# Side-chain replacements in a nanobody against BadM

The target is the putative HTH-type transcriptional regulator BadM from Alphaproteobacteria.

Target sequence: MKLQKATRCALFAVLELAADPARQLSANEIAEKFGISTNHLAKVLRSLGRVGLVEAVRGAGGGYRFSGNARRTTLLDVIQLFETIDPIAQGEREDGDDTPEGQGLCRVLTEIEDTARATFASISLDTMLKLVSRYR

Starting nanobody, numbered sequentially along the chain: EVQLVESGGRLVRTGGSLRLSCAASGSTSRVFLMGWFRQAPGKEREVVALINNIIDDTWHADFVKGRFTISRDNAKNTVYLQMNSLKPEDTAVYYCAARAVGAGHDYWGQGTQVTVSS

Predicted starting complex, target first:
Amino acid sequence: MKLQKATRCALFAVLELAADPARQLSANEIAEKFGISTNHLAKVLRSLGRVGLVEAVRGAGGGYRFSGNARRTTLLDVIQLFETIDPIAQGEREDGDDTPEGQGLCRVLTEIEDTARATFASISLDTMLKLVSRYR
Amino acid sequence: EVQLVESGGRLVRTGGSLRLSCAASGSTSRVFLMGWFRQAPGKEREVVALINNIIDDTWHADFVKGRFTISRDNAKNTVYLQMNSLKPEDTAVYYCAARAVGAGHDYWGQGTQVTVSS
């Protein structure tokens, strides 16, 4: 399964901010750490702000801080915000789908997608932060 | 807590048009995905159309493509389903659904009946 660029940026930003919710960081500081476009990250941060996972800090300097709940927010919660709606997962037709072989492939691909989504849903941001700490 | 109220379902003739509305109220700030599902008698509930409020992406099931269009009005926290070229097989109870960040469950409306007569 491949995560879109916006999704990767969102996960990096949310994990960085959630590691210390009292800390505020600018889009530039986060973008520099992860080697990503500041302009792209700023767009992602605004989207995260709309759903209350981060909040913009008013005043000179600006910045963002985590405003969600790391124990109750999952990787899937963040991924779904930026996920384009997948035509295959919603049952759209493709060449060969009406054959027994096509139906079998569709079933296997659906099972893989469901397993991936269940895995992401089982991992809280808090759990992910613990995993990340092992690589420090 | 999010409450969803559907409206606009009624009896229409084949070939007719209808617009359904779903007003969301309560703690709607975390809602990022809304959509329409339908359930005909004796059938399983099926997804009709979805809209992601964060990236402005929409999706429509193949059986309604070209005929139904999902849209939203963010100022009113309302999602619409424009239904054109209605067929008798579109007869069902239509449900509005919403997904919010961190809720752990989806929110559902009570449903609105659409009946398409020959």

All structures and effects on binding are a prediction model's presumably reasonable guesses, not measurements.

## Ile55Phe and Gly102Asn

The binder replacements under evaluation are Ile55Phe and Gly102Asn, and predicted binding is far looser than for the starting parent sequence. Ile55 originally rests against target Phe82 and Thr84, while Gly102 grazes target Asp77. The variant cannot be placed reliably, and neither replacement can be blamed alone.

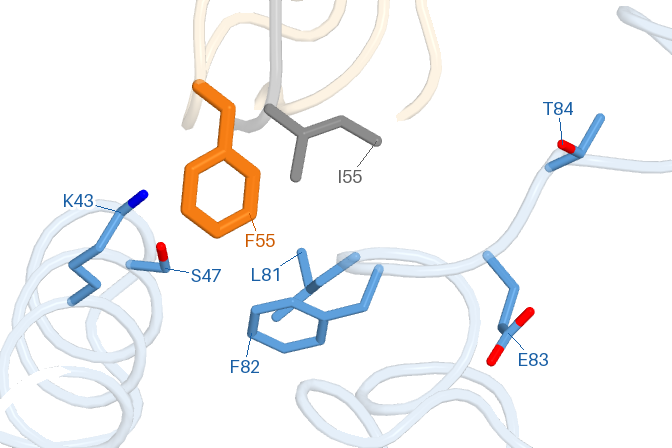
Ile55Phe, with the old side chain gray, the new one orange, and target residues including Phe82 and Thr84 blue. Only one of the repeated predictions is pictured each time, with dashes for its possible hydrogen bonds; the text follows the consensus of the predictions, so the two can differ.

## Ile54Asp

Once Ile54Asp is made, the binder is expected to grip far more loosely. Ile54 lies against target Leu81 and Phe82, whereas aspartate yields no dependable pose. Burying a charge against these nonpolar side chains is probably costly.

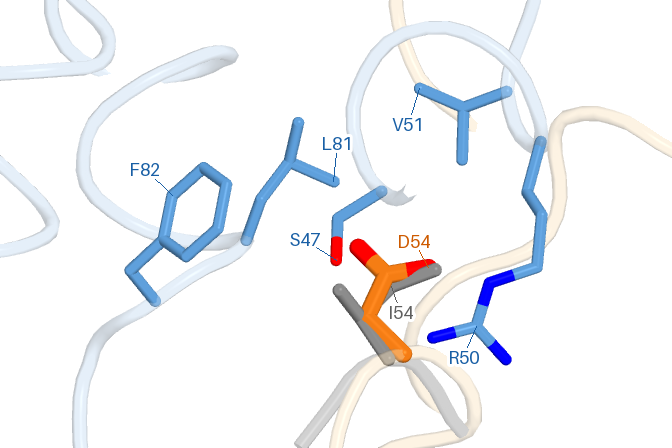
Ile54Asp laid onto the parent's pose, near target Val51, Leu81 and Phe82.

## Ile54Thr and Asp57His

With Ile54Thr and Asp57His, predicted binding is down. The pair alters both the nonpolar contact at 54 and the carboxylate that hydrogen-bonds to the target's Ile85 backbone. Either could matter, but the variant's placement is uncertain.

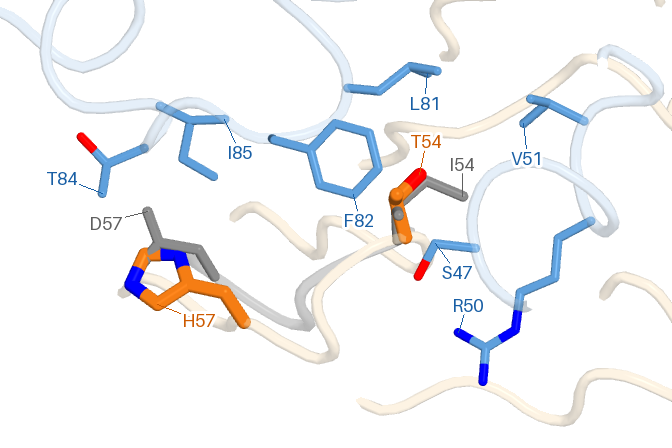
Ile54Thr and Asp57His near target Leu81, Phe82 and Ile85.

## Ser29Val

Introduce Ser29Val and the result is a predicted improvement in binding. Both side chains only brush target Arg50 and Val51, and binder Asp62 stops packing against target Glu92, so the contacts do not explain the gain. This design becomes the parent sequence.

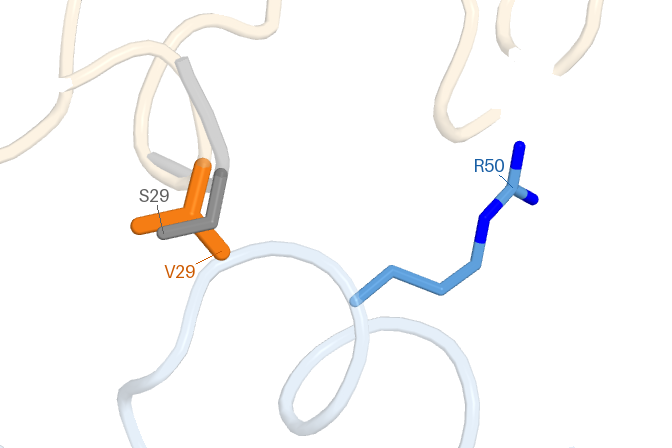
Ser29Val beside target Arg50.

## Leu33Trp and Asn53Thr

Consider Leu33Trp and Asn53Thr, which together worsen predicted binding. Tryptophan presses on target Ile85, which leucine hardly reaches, and position 53 keeps its backbone hydrogen bond to target Arg50. Binder Asn52 gains hydrogen bonds, but losses at target Gln90 and Glu92 may outweigh them.

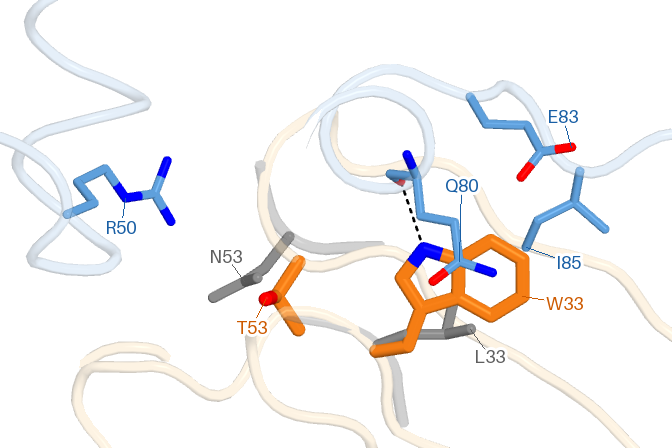
Leu33Trp and Asn53Thr near target Arg50 and Ile85.

## Asp57Tyr and Trp59His

The pair evaluated is Asp57Tyr and Trp59His, and the modelled binder is far looser. In the parent sequence, Asp57 bonds to target Ile85, while Trp59 covers target Ile85 and Gln90 and hydrogen-bonds to Glu92. No trustworthy pose shows what the new residues do.

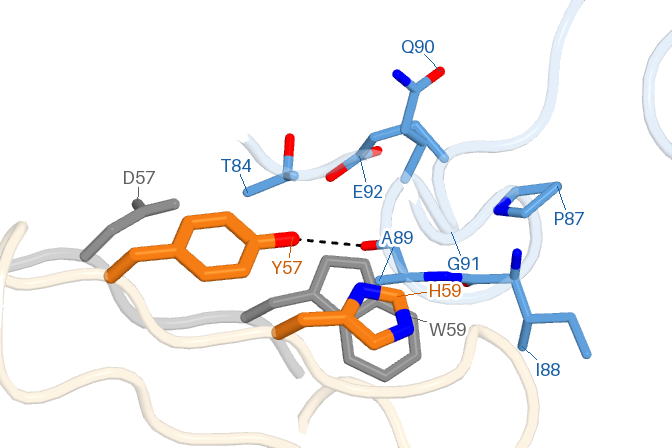
Asp57Tyr and Trp59His near target Thr84, Gln90 and Glu92.

## Arg30Tyr and Trp59His

Once Arg30Tyr and Trp59His are made, the expected grip is about as tight as before. Position 30 trades a hydrogen bond to the target's Val51 backbone for packing against Arg50 and Val51. His59 retains contact with target Ile85 and the bond to Glu92, suggesting that Asp57Tyr is the preceding design's main liability. The parent sequence stays.

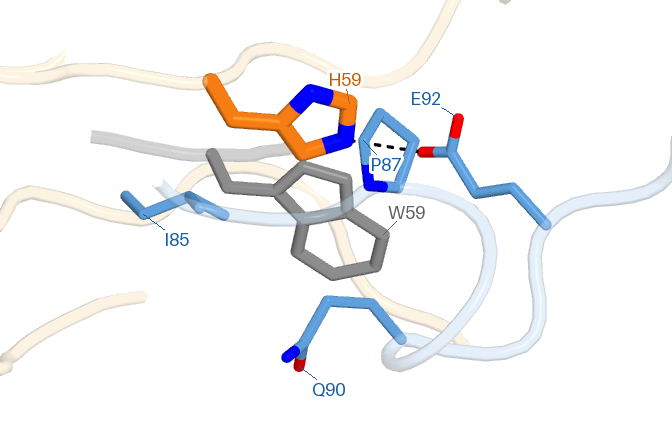
Trp59His among target Ile85, Pro87, Gln90 and Glu92.

## Phe32His and Asn53Leu

With Phe32His and Asn53Leu, predicted binding is up. His32 keeps phenylalanine's contact with target Leu81 but not Gln80, and position 53 loses its backbone bond to target Arg50. The gain may be indirect, since binder Asn52 adds hydrogen bonds to the target backbone at Gln80 and Glu83 and settles against Ile85. Both replacements are carried forward.

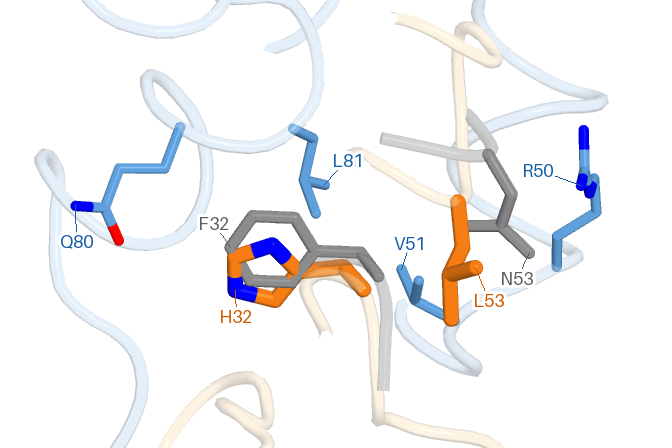
Phe32His and Asn53Leu near target Arg50, Gln80 and Leu81.

## Leu53Phe and Ala100Asp

Introducing Leu53Phe and Ala100Asp brings a decline in computed binding. Neither position makes much contact before or after. Binder Asn52, however, loses its bonds to the target backbone at Leu81 and Glu83, a plausible cause.

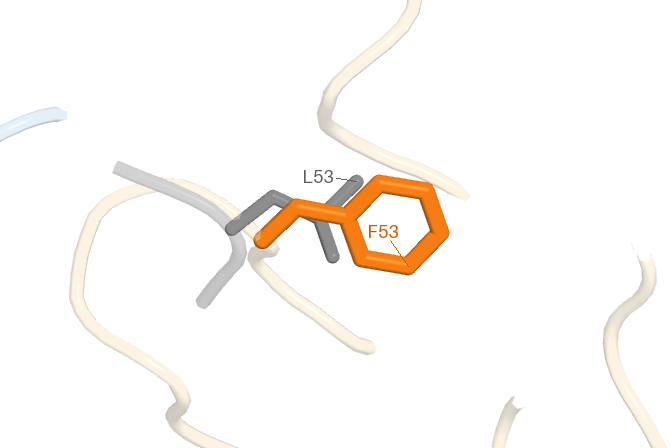
Leu53Phe, with no target residue close enough to draw.

## Asp57Leu

Consider Asp57Leu, which greatly worsens predicted binding. Asp57 sits against target Thr84 and hydrogen-bonds to the Ile85 backbone. Leucine has a similar branched shape but cannot accept that bond, which may explain why no reliable pose emerges.

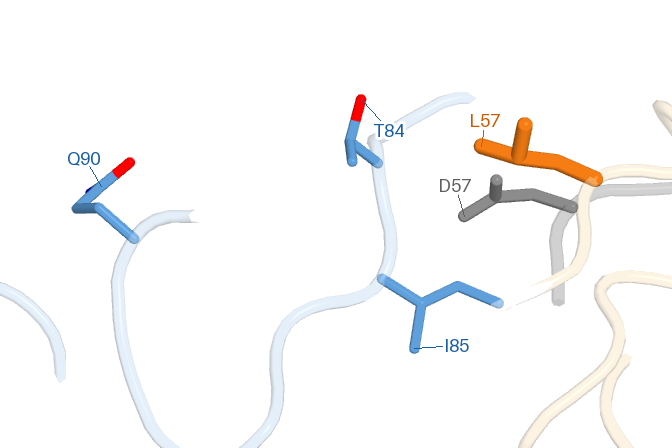
Asp57Leu near target Thr84, Ile85 and Gln90.

## Val29Ala and Asp57Thr

Here Val29Ala and Asp57Thr are evaluated, giving a looser predicted binder. Position 29 remains marginal, while Thr57 gives up the hold on target Thr84 and Ile85. Threonine can form hydrogen bonds, but its hydroxyl may not reach far enough.

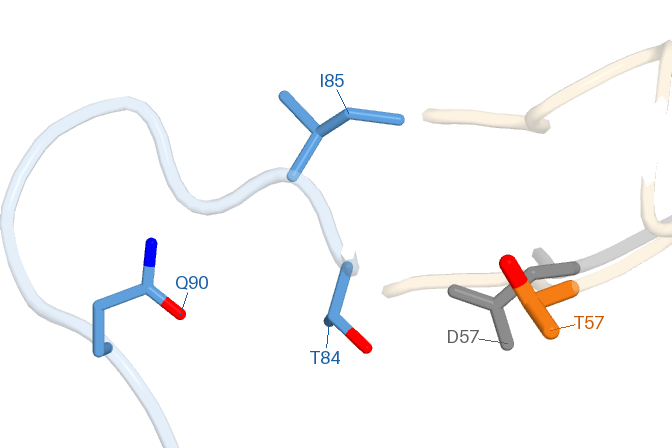
Asp57Thr near target Thr84, Ile85 and Gln90.

## Asp57Trp

Once Asp57Trp is made, the binder is expected to grip far more loosely. Its placement is unresolved, but a bulky indole seems a poor substitute for a small hydrogen-bond acceptor beside the target's Ile85 backbone.

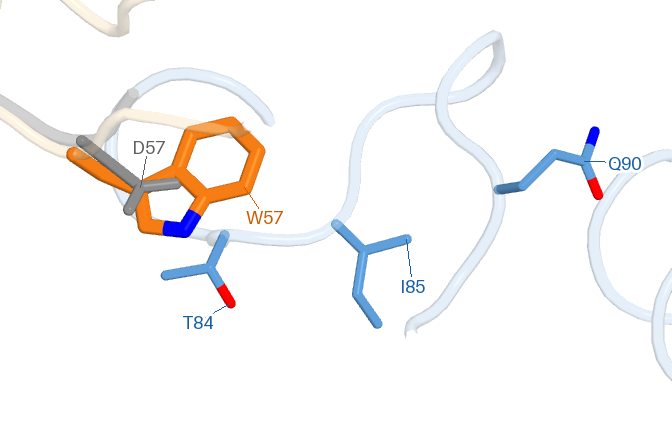
Asp57Trp near target Thr84, Ile85 and Gln90.

## Arg30Ser and Asp57Glu

With Arg30Ser and Asp57Glu, predicted binding is essentially flat. Position 30 skims target Val51 either way. Glu57 preserves both the packing on target Thr84 and the bond to Ile85, suggesting that the carboxylate matters more than its exact reach. Neither replacement is kept.

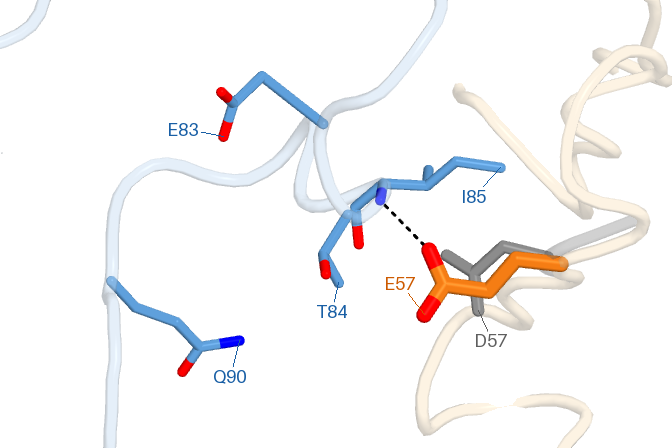
Asp57Glu beside target Thr84 and Ile85.

## Val29Lys and Asn52Gln

Introduce Val29Lys and Asn52Gln and modelled binding declines. Lys29 meets target Val51 and Gly52 more fully than valine does. Gln52 keeps the bonds to the target backbone at Gln80 and Leu81 but loses Glu83, and binder Ile55 leaves target Phe82. The longer amide may fit less well.

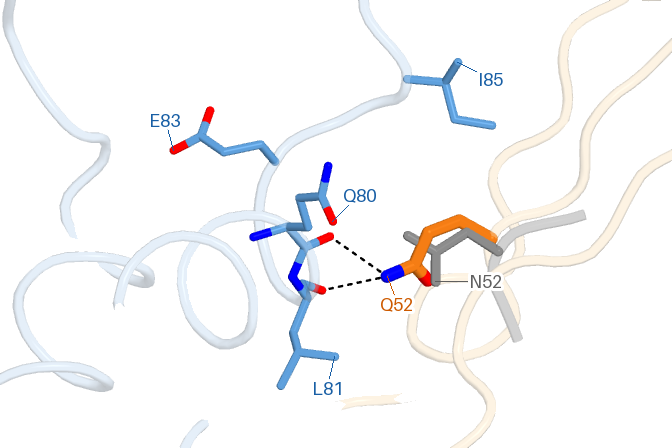
Asn52Gln among target Gln80, Leu81, Glu83 and Ile85.

## Val29Arg and Arg30Gly

Consider Val29Arg and Arg30Gly, which together improve predicted binding. Where valine makes only glancing contact, Arg29 lies along target Val51 and Gly52 and hydrogen-bonds to the Gly49 backbone. Gly30 sacrifices little contact and may let the loop adjust, though the two effects are not separated. Both enter the parent sequence.

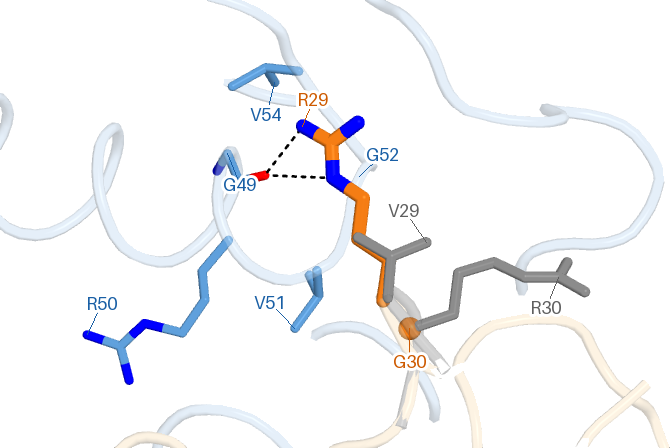
Val29Arg and Arg30Gly near target Gly49, Val51 and Gly52.

## Ile54Met and Gly102Asp

Evaluating Ile54Met with Gly102Asp gives a looser predicted binder. Met54 reaches target Ser47 and Arg50 but abandons Phe82. Asp102 gains hydrogen bonds to target Thr73, yet loses glycine's backbone bond to target Asp77 and brings a negative charge near it. Repulsion and altered packing may both contribute.

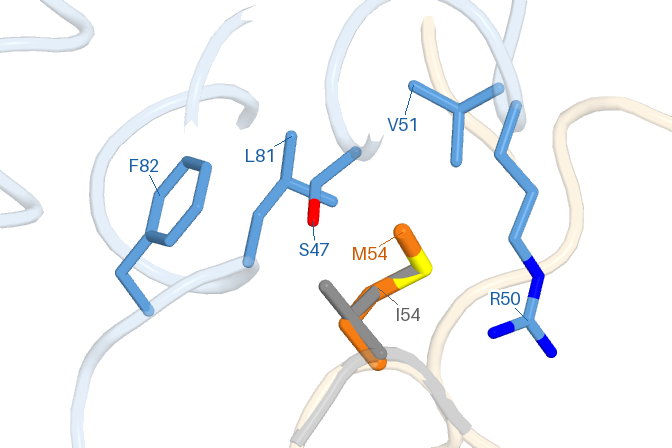
Ile54Met among target Ser47, Arg50, Leu81 and Phe82.

## Arg29Ser and Val101Phe

Once Arg29Ser and Val101Phe are made, the expected grip loosens. Ser29 loses arginine's hold on target Gly49, Val51 and Gly52. Phe101 keeps valine's contacts with target Val51, Leu53 and Asp77 and adds Leu81, but the binder shifts, perhaps to accommodate the ring. Its Asn52 loses bonds to target Gln80 and Glu83.

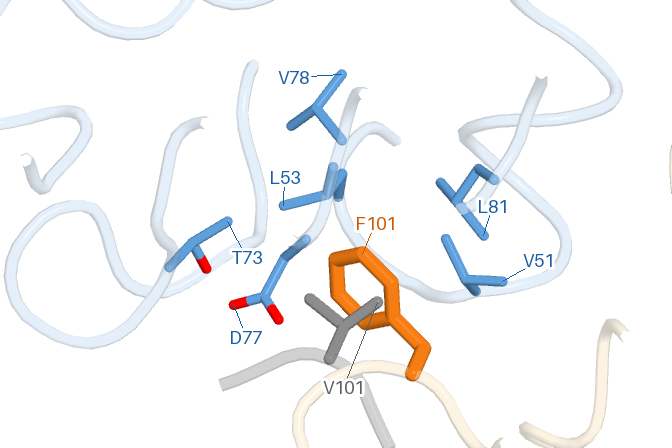
Val101Phe among target Val51, Leu53, Asp77 and Leu81.

## Arg29His and Ala103Tyr

With Arg29His and Ala103Tyr, predicted binding is down. His29 pairs backbone to backbone with target Val51 but lacks arginine's bond to Gly49, and Tyr103 loses alanine's backbone bond to target Arg72. Either loss could be responsible.

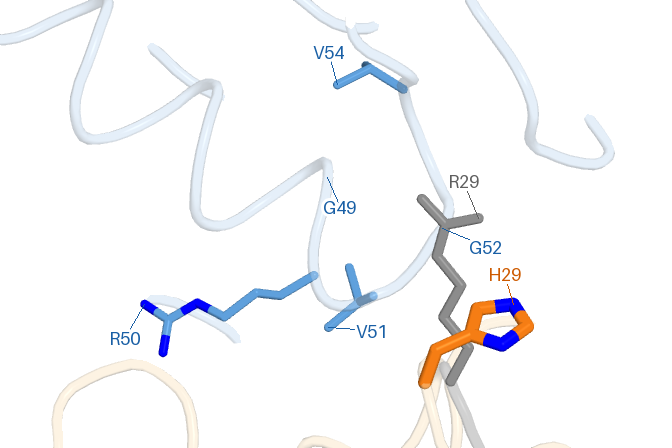
Arg29His near target Gly49, Val51 and Gly52.

## What the predictions favor

The best design carries Ser29Arg, Arg30Gly, Phe32His and Asn53Leu. Its predicted binding is far better than the starting nanobody's, and its interface is modelled with moderate confidence.

Final sequence: EVQLVESGGRLVRTGGSLRLSCAASGSTRGVHLMGWFRQAPGKEREVVALINLIIDDTWHADFVKGRFTISRDNAKNTVYLQMNSLKPEDTAVYYCAARAVGAGHDYWGQGTQVTVSS

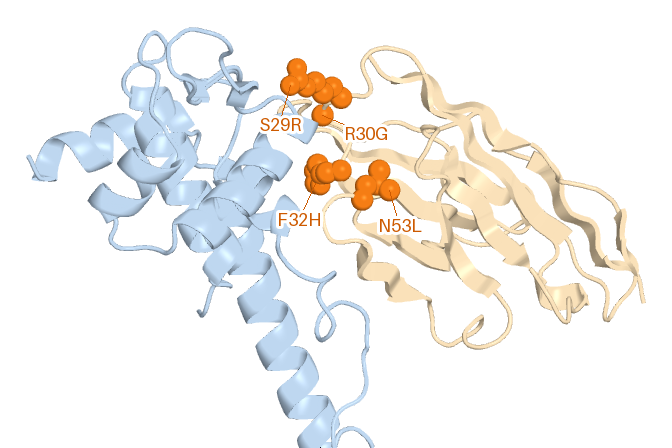
The final complex, with the target pale blue, the binder pale orange and side chains that differ from the start as orange spheres.

The predictions favor nonpolar packing combined with hydrogen bonds to the target's exposed backbone. Binder Ile54, Ile55 and Val101 together cover target Val51, Leu53, Leu81 and Phe82, while binder Leu33, Leu50 and Trp59 surround target Ile85. Histidine appears tolerable at 59.

The target backbone seems best served by asparagine at binder position 52, a carboxylate at 57, and a long hydrogen-bond donor, arginine, at 29 alongside Gly30. Small residues at 102 and 103 appear to keep the binder's own backbone within bonding reach of target Arg72 and Asp77.

The clearest things to avoid are aspartate at 54 and hydrophobic or aromatic residues at 57. Paired replacements argue more tentatively against lengthening residue 52, enlarging 101 or 103, and placing a negative charge beside target Asp77.